Student: Which surface of the target does this minibinder cover?

Tutor: It lies across two helices and an adjoining loop of a bacterial RelB/DinJ family antitoxin, from a type II toxin-antitoxin system. The surface mixes aromatic and aliphatic side chains with polar and charged ones.

Student: Here is the target sequence: MATVNVNVRIDSELKQSADEAMLLAGTTPTQAITLLYQYISENKRLPFITTKMIQTHTELEKEIYLHFHEGRTILKRILQSIEICENIEGQDFLYNYELLNKLHTSMQRKLQFIDENVELSELSAALKKSILICGNFTNFGYGKKFFKVTKEEYANLNEEVDELWKMGRK

And the 72-residue starting binder: SELESIVRAAIKGDPEDIARFLSYVKENDAGEVVKELFKINEEILDELSDRQLDIFFALLRAADDEAVKQEQ

How are its variants compared?

Tutor: Structures and outcomes are computed, not measured: each shift in binding reflects how a structure prediction model rates that variant's interface. Each round alters the parent, meaning the best design so far, and is compared with it.

Student: What does A67→L do to the binder?

Tutor: It ranks worse. A67, in binder helix 4, only grazes target G143, and the leucine variant cannot be placed with confidence. There may be too little room for leucine beside that loop. The starting design remains the parent.

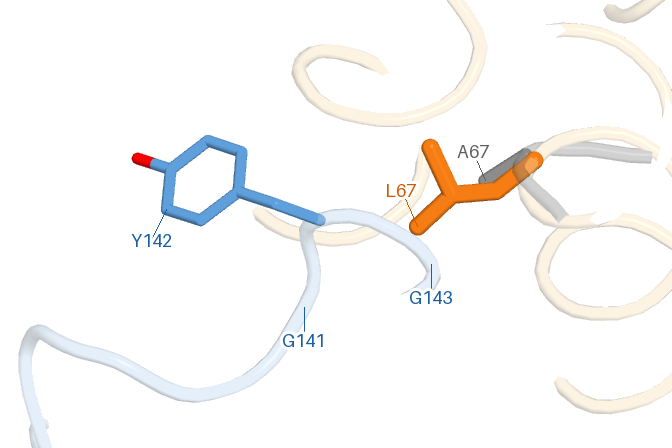
A67→L laid onto the parent's pose, with the old side chain gray, the new one orange, and target G141, Y142 and G143 blue. Here and below, any dashes link polar atoms that lie close in one sampled model; the discussion ignores those that don't recur across predictions.

Student: And G31→M, L48→Y and L53→W together?

Tutor: That variant ranks far worse and is dropped. In the parent, G31 brushes target G141 and Y142, the L48 backbone hydrogen-bonds to target R109, and L53 rests against target K102 and T105. Every replacement adds bulk, so crowding is plausible, but no reliable complex emerges and no single change can be blamed.

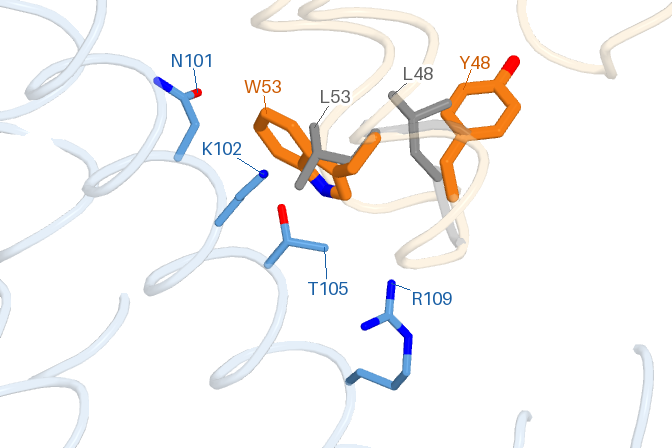
L53→W and L48→Y on the parent's pose, beside target N101, K102, T105 and R109.

Student: How about K35→T, L45→K and R61→K?

Tutor: They rank about level with the parent, which stays. Binder T35 hydrogen-bonds to target Y142, replacing lysine's bonds to the target backbone at F137 and F140. Binder K45 trades packing against target N101 and H104 for a hydrogen bond to N101. Binder K61, still positive, keeps the salt bridge to target E98. Gains and losses may cancel.

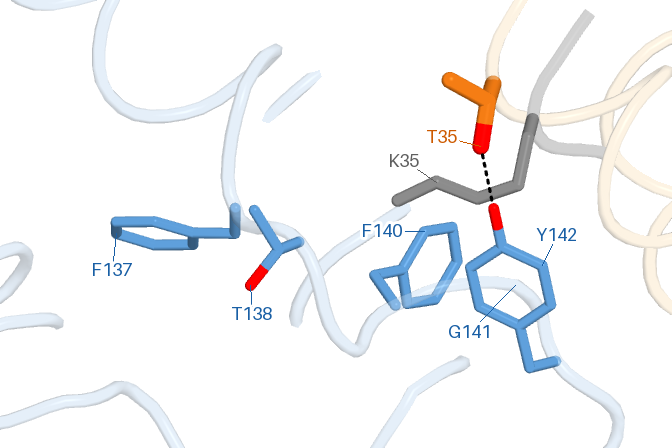
K35→T with target F137, T138, F140, G141 and Y142.

Student: What comes of S23→D?

Tutor: The ranking hardly moves, and the change is not kept. Position 23 is in binder helix 2, where neither serine nor aspartate makes a lasting contact with the target.

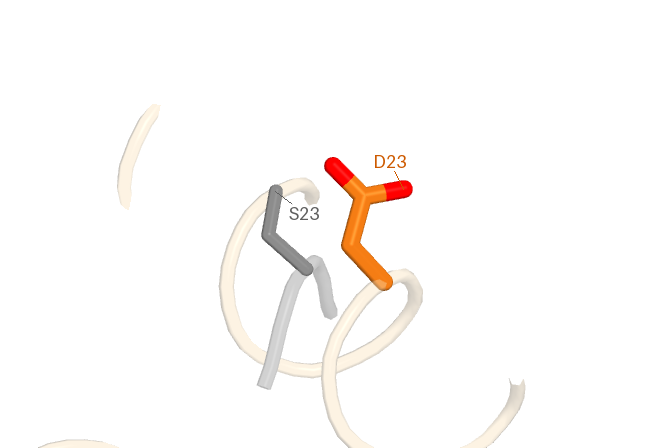
S23→D, with no target residue near enough to draw.

Student: What about S49→W, L53→R and E71→V?

Tutor: The set underperforms badly in silico and is discarded. Binder S49, in a loop, only skims target R109, as binder E71 does target Y142, while binder L53 supplies nonpolar packing. Arginine there would bring positive charge near target K102 and R109. Repulsion is only a guess, since the changes come together and the variant's placement is uncertain.

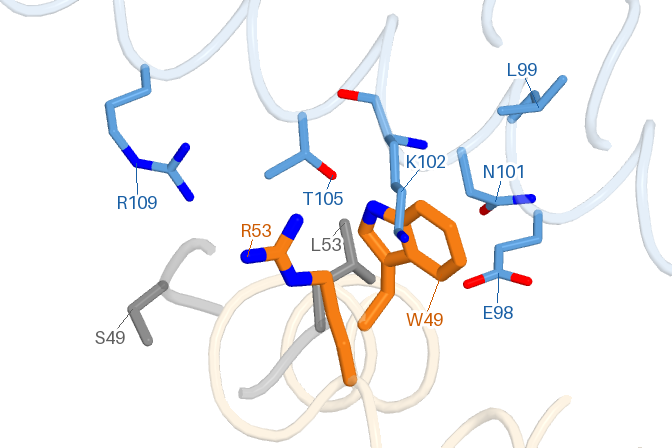
L53→R and S49→W on the parent's pose, near target E98, L99, N101, K102, T105 and R109.

Student: How do E42→Q, L45→I and L60→M fare?

Tutor: They rank better, and all three enter the new parent. Q42, in binder helix 3, still leans on target L132 but loses the hydrogen bond to target N136. Binder loop residue I45 keeps contact with target N101 and leaves H104. Binder M60 meets target L94, as leucine does.

Elsewhere, binder R61 gains packing with target L94, binder D65 hydrogen-bonds to target Q91, and binder D46 loses its salt bridge to target K128. These conservative swaps may let helix 4 settle more snugly, though none can be credited alone.

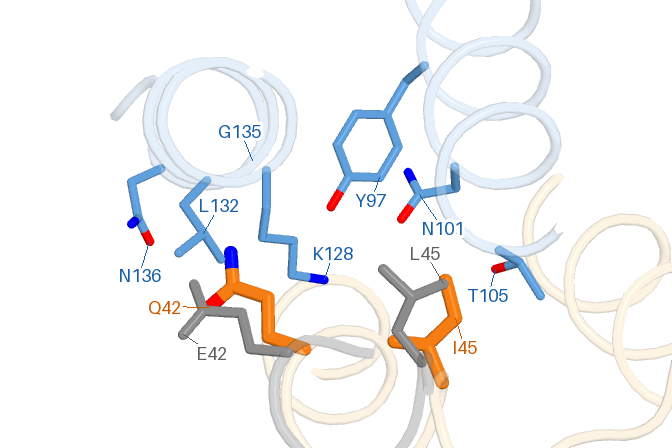
E42→Q and L45→I with target Y97, N101, T105, K128, L132, G135 and N136.

Student: What happens with V34→I, F57→A and E71→F?

Tutor: They rank far worse, so the parent stands. Its V34 contacts target F140 and G141, its E71 touches target G143, and its F57 lies against target Y97, E98 and N101. The variant has no dependable docked structure. Alanine removes a broad aromatic surface from the middle of the interface, a likely cost that this round does not isolate.

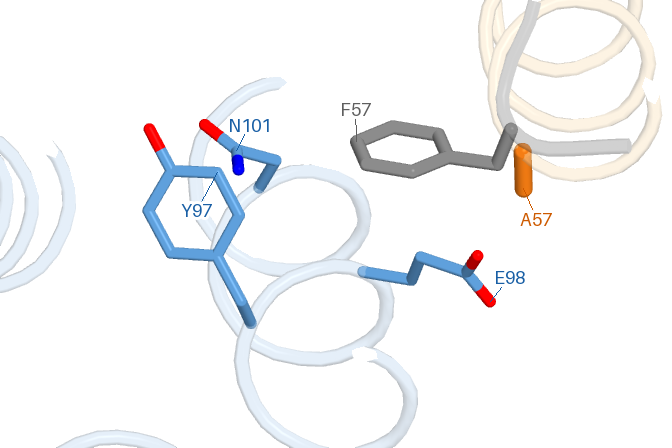
F57→A with target Y97, E98 and N101.

Student: And N41→Y by itself?

Tutor: It underperforms heavily in silico and is rejected. N41, in binder helix 3, hydrogen-bonds to target Y97 and N101, and with tyrosine the model finds no convincing arrangement. Asparagine's compact amide can both donate and accept hydrogen bonds. A large phenol ring probably cannot reproduce that geometry in the same space.

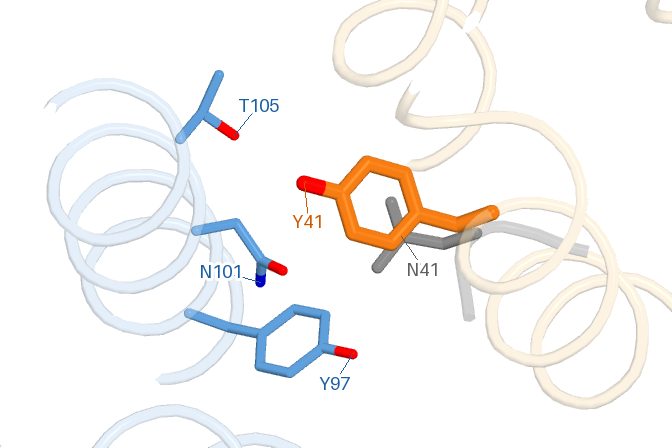
N41→Y with target Y97, N101 and T105.

Student: Where do V34→S, D54→Q and F57→R land?

Tutor: They rank far worse than the parent and are left behind. Binder D54 sits near like-charged target E98 but also pairs with target K102, so neutral glutamine would remove an attraction along with a repulsion. The other changes put polar groups where binder V34 and F57 provide nonpolar packing. Any of these could explain why no trustworthy complex appears.

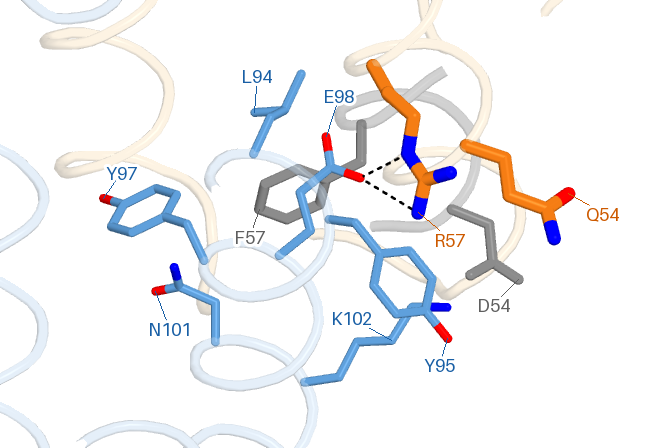
F57→R and D54→Q with target L94, Y95, Y97, E98, N101 and K102.

Student: What of V34→A with R61→K?

Tutor: The pair ranks far worse and is not adopted. In the parent, V34 nestles against target F140 and G141, while R61 touches target L94 and pairs with target E98. The variant cannot be positioned reliably. Lysine at 61 appears in an earlier round that ranks level, which casts suspicion on the lost valine bulk, although that round has a different parent.

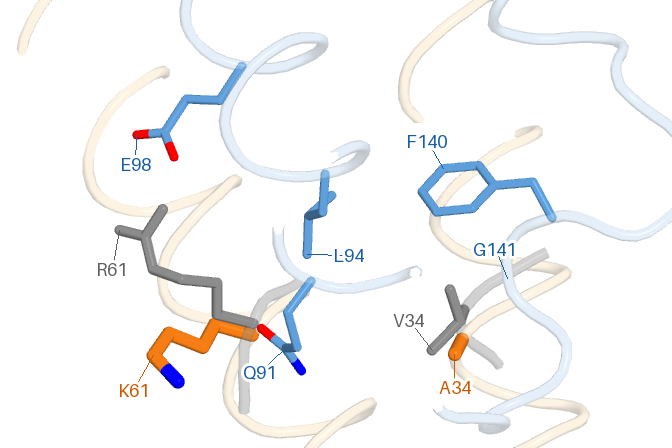
R61→K and V34→A with target Q91, L94, E98, F140 and G141.

Student: How does the binder respond to L53→A, R61→K and E71→D?

Tutor: It ranks worse, so the parent is retained. Binder A53 no longer reaches target K102 and T105. Binder K61 keeps the bridge to target E98, but both it and binder M60 lose target L94, and binder K35 loses its bond to the backbone of target F140. Binder D71 adds a salt bridge to target K144, apparently too little to offset the losses.

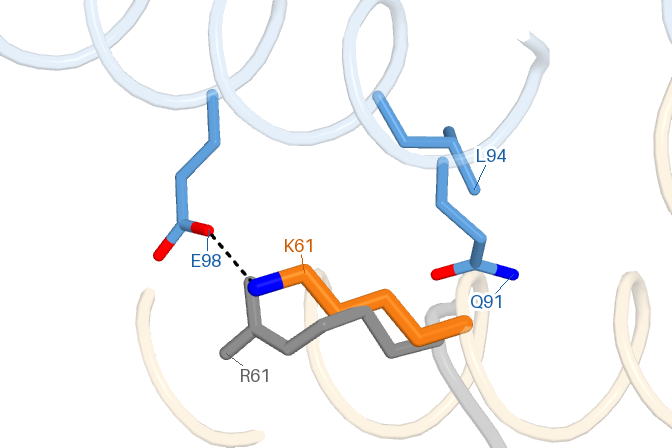
R61→K with target Q91, L94 and E98.

Student: And Q42→E plus L53→P?

Tutor: This underperforms by a wide margin in silico and is set aside. Binder Q42 normally contacts target L132, and binder L53 target K102 and T105, but the variant's contacts cannot be read with confidence. Glutamate merely restores the starting residue. Proline is the likelier culprit, since it lacks a backbone amide hydrogen and could distort helix 4.

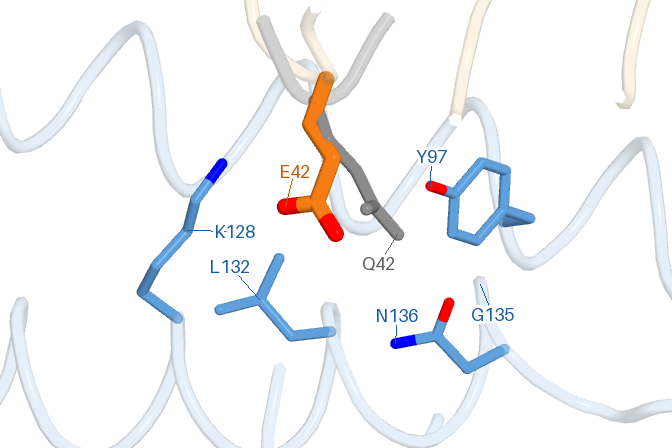
Q42→E on the parent's pose, near target Y97, K128, L132, G135 and N136.

Student: What does D64→H do?

Tutor: It ranks far better and becomes the parent. D64, in binder helix 4, hydrogen-bonds to target Q91. Histidine instead fits against target G90, Q91 and G143 and hydrogen-bonds to the backbone of target K144. Glycines leave backbone exposed, so a flat ring with polar nitrogens plausibly suits this gap between helix and loop.

Nearby, binder V34 gains target G143 as binder E71 loses it, and binder K35 shifts its hydrogen bonds from target F137 and F140 to G141 and Y142.

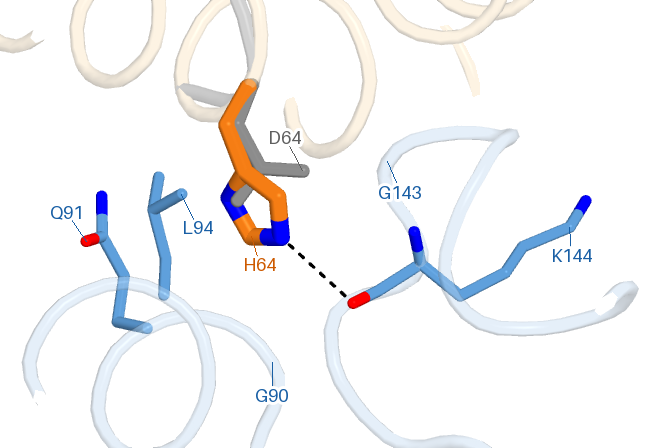
D64→H, with the old binder laid onto the new pose, beside target G90, Q91, L94, G143 and K144.

Student: How do I45→D, D50→Y and F57→V compare?

Tutor: They rank far worse, and none is kept. The parent's I45 touches target N101, its D50 forms salt bridges with target R45 and R109, and its F57 covers target Y97, E98 and N101. No credible complex is predicted for the variant. Charging a packing residue, neutralizing an arginine partner and shrinking the aromatic side chain could each contribute.

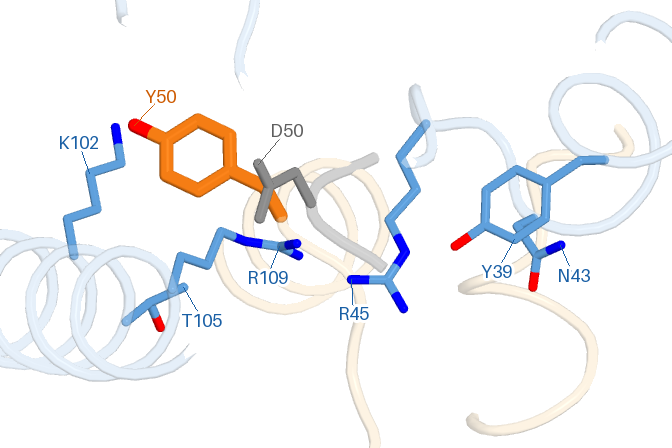
D50→Y with target Y39, N43, R45, K102, T105 and R109.

Student: What about E71→D alone?

Tutor: It is essentially a tie, so glutamate stays. Either acid at this end of binder helix 4 forms a salt bridge with target K144, suggesting that the pairing tolerates a shorter side chain.

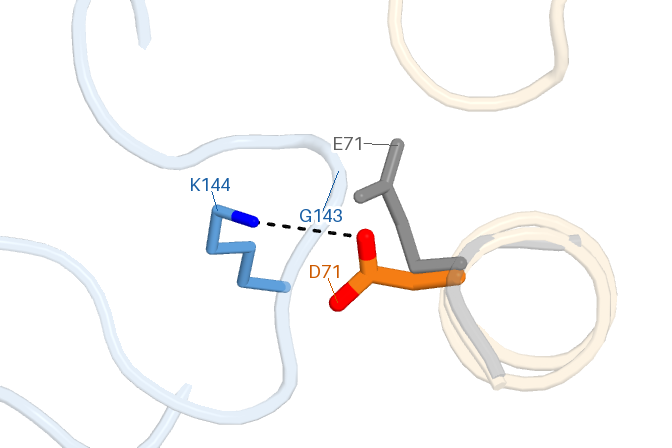
E71→D with target G143 and K144.

Student: And S23→D with Q70→R?

Tutor: The pair outperforms the parent in silico and is carried forward. Neither position holds a steady target contact, before or after. Binder H64 gains packing with target L94 while binder I45 loses target N101, but the contacts do not clearly explain the result. S23→D alone ranks level on an earlier parent, so R70 or the combination may matter.

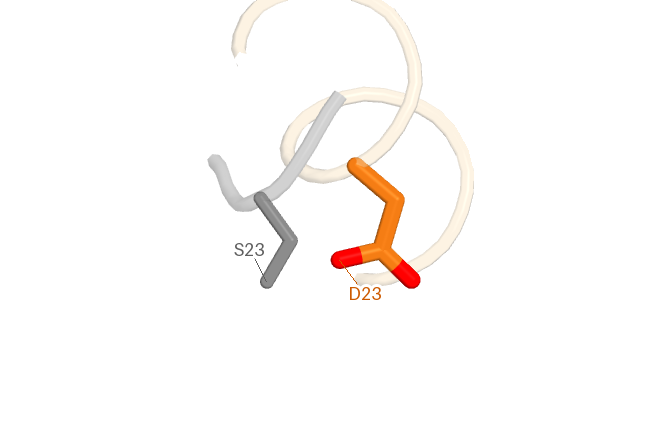
S23→D, with no target residue within drawing distance.

Student: Which design is best overall?

Tutor: The one carrying S23→D, E42→Q, L45→I, L60→M, D64→H and Q70→R. It ranks far better than the start, with a confidently predicted interface. Its sequence is: SELESIVRAAIKGDPEDIARFLDYVKENDAGEVVKELFKINQEIIDELSDRQLDIFFALMRAAHDEAVKREQ

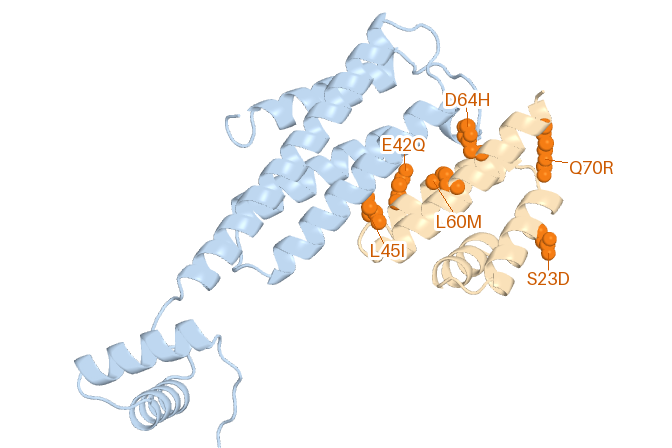
The whole final complex, with the target pale blue, the binder pale orange, and side chains that differ from the start as orange spheres.

Student: So what does this target want from a binder?

Tutor: The predictions favor a nonpolar face on binder helices 3 and 4: aromatic F38 and F57 around target Y97, L53 against target N101 and K102, M60 on target L94, and V34 beside the target's loop. That picture rests on modelled contacts and combined changes. Single changes speak more clearly, favoring binder N41's compact amide toward target Y97 and N101, and binder H64's ring between target G90 and G143.

Around that core, the modelled charges are complementary. Binder D46, D50, D54 and E71 meet target K128, R109, K102 and K144 respectively, and binder R61 meets target E98.

On the binder, the predictions argue against a bulky ring at 41 or leucine at 67. Less directly, they discourage replacing V34, L53 or F57, since every variant that does so ranks below its parent.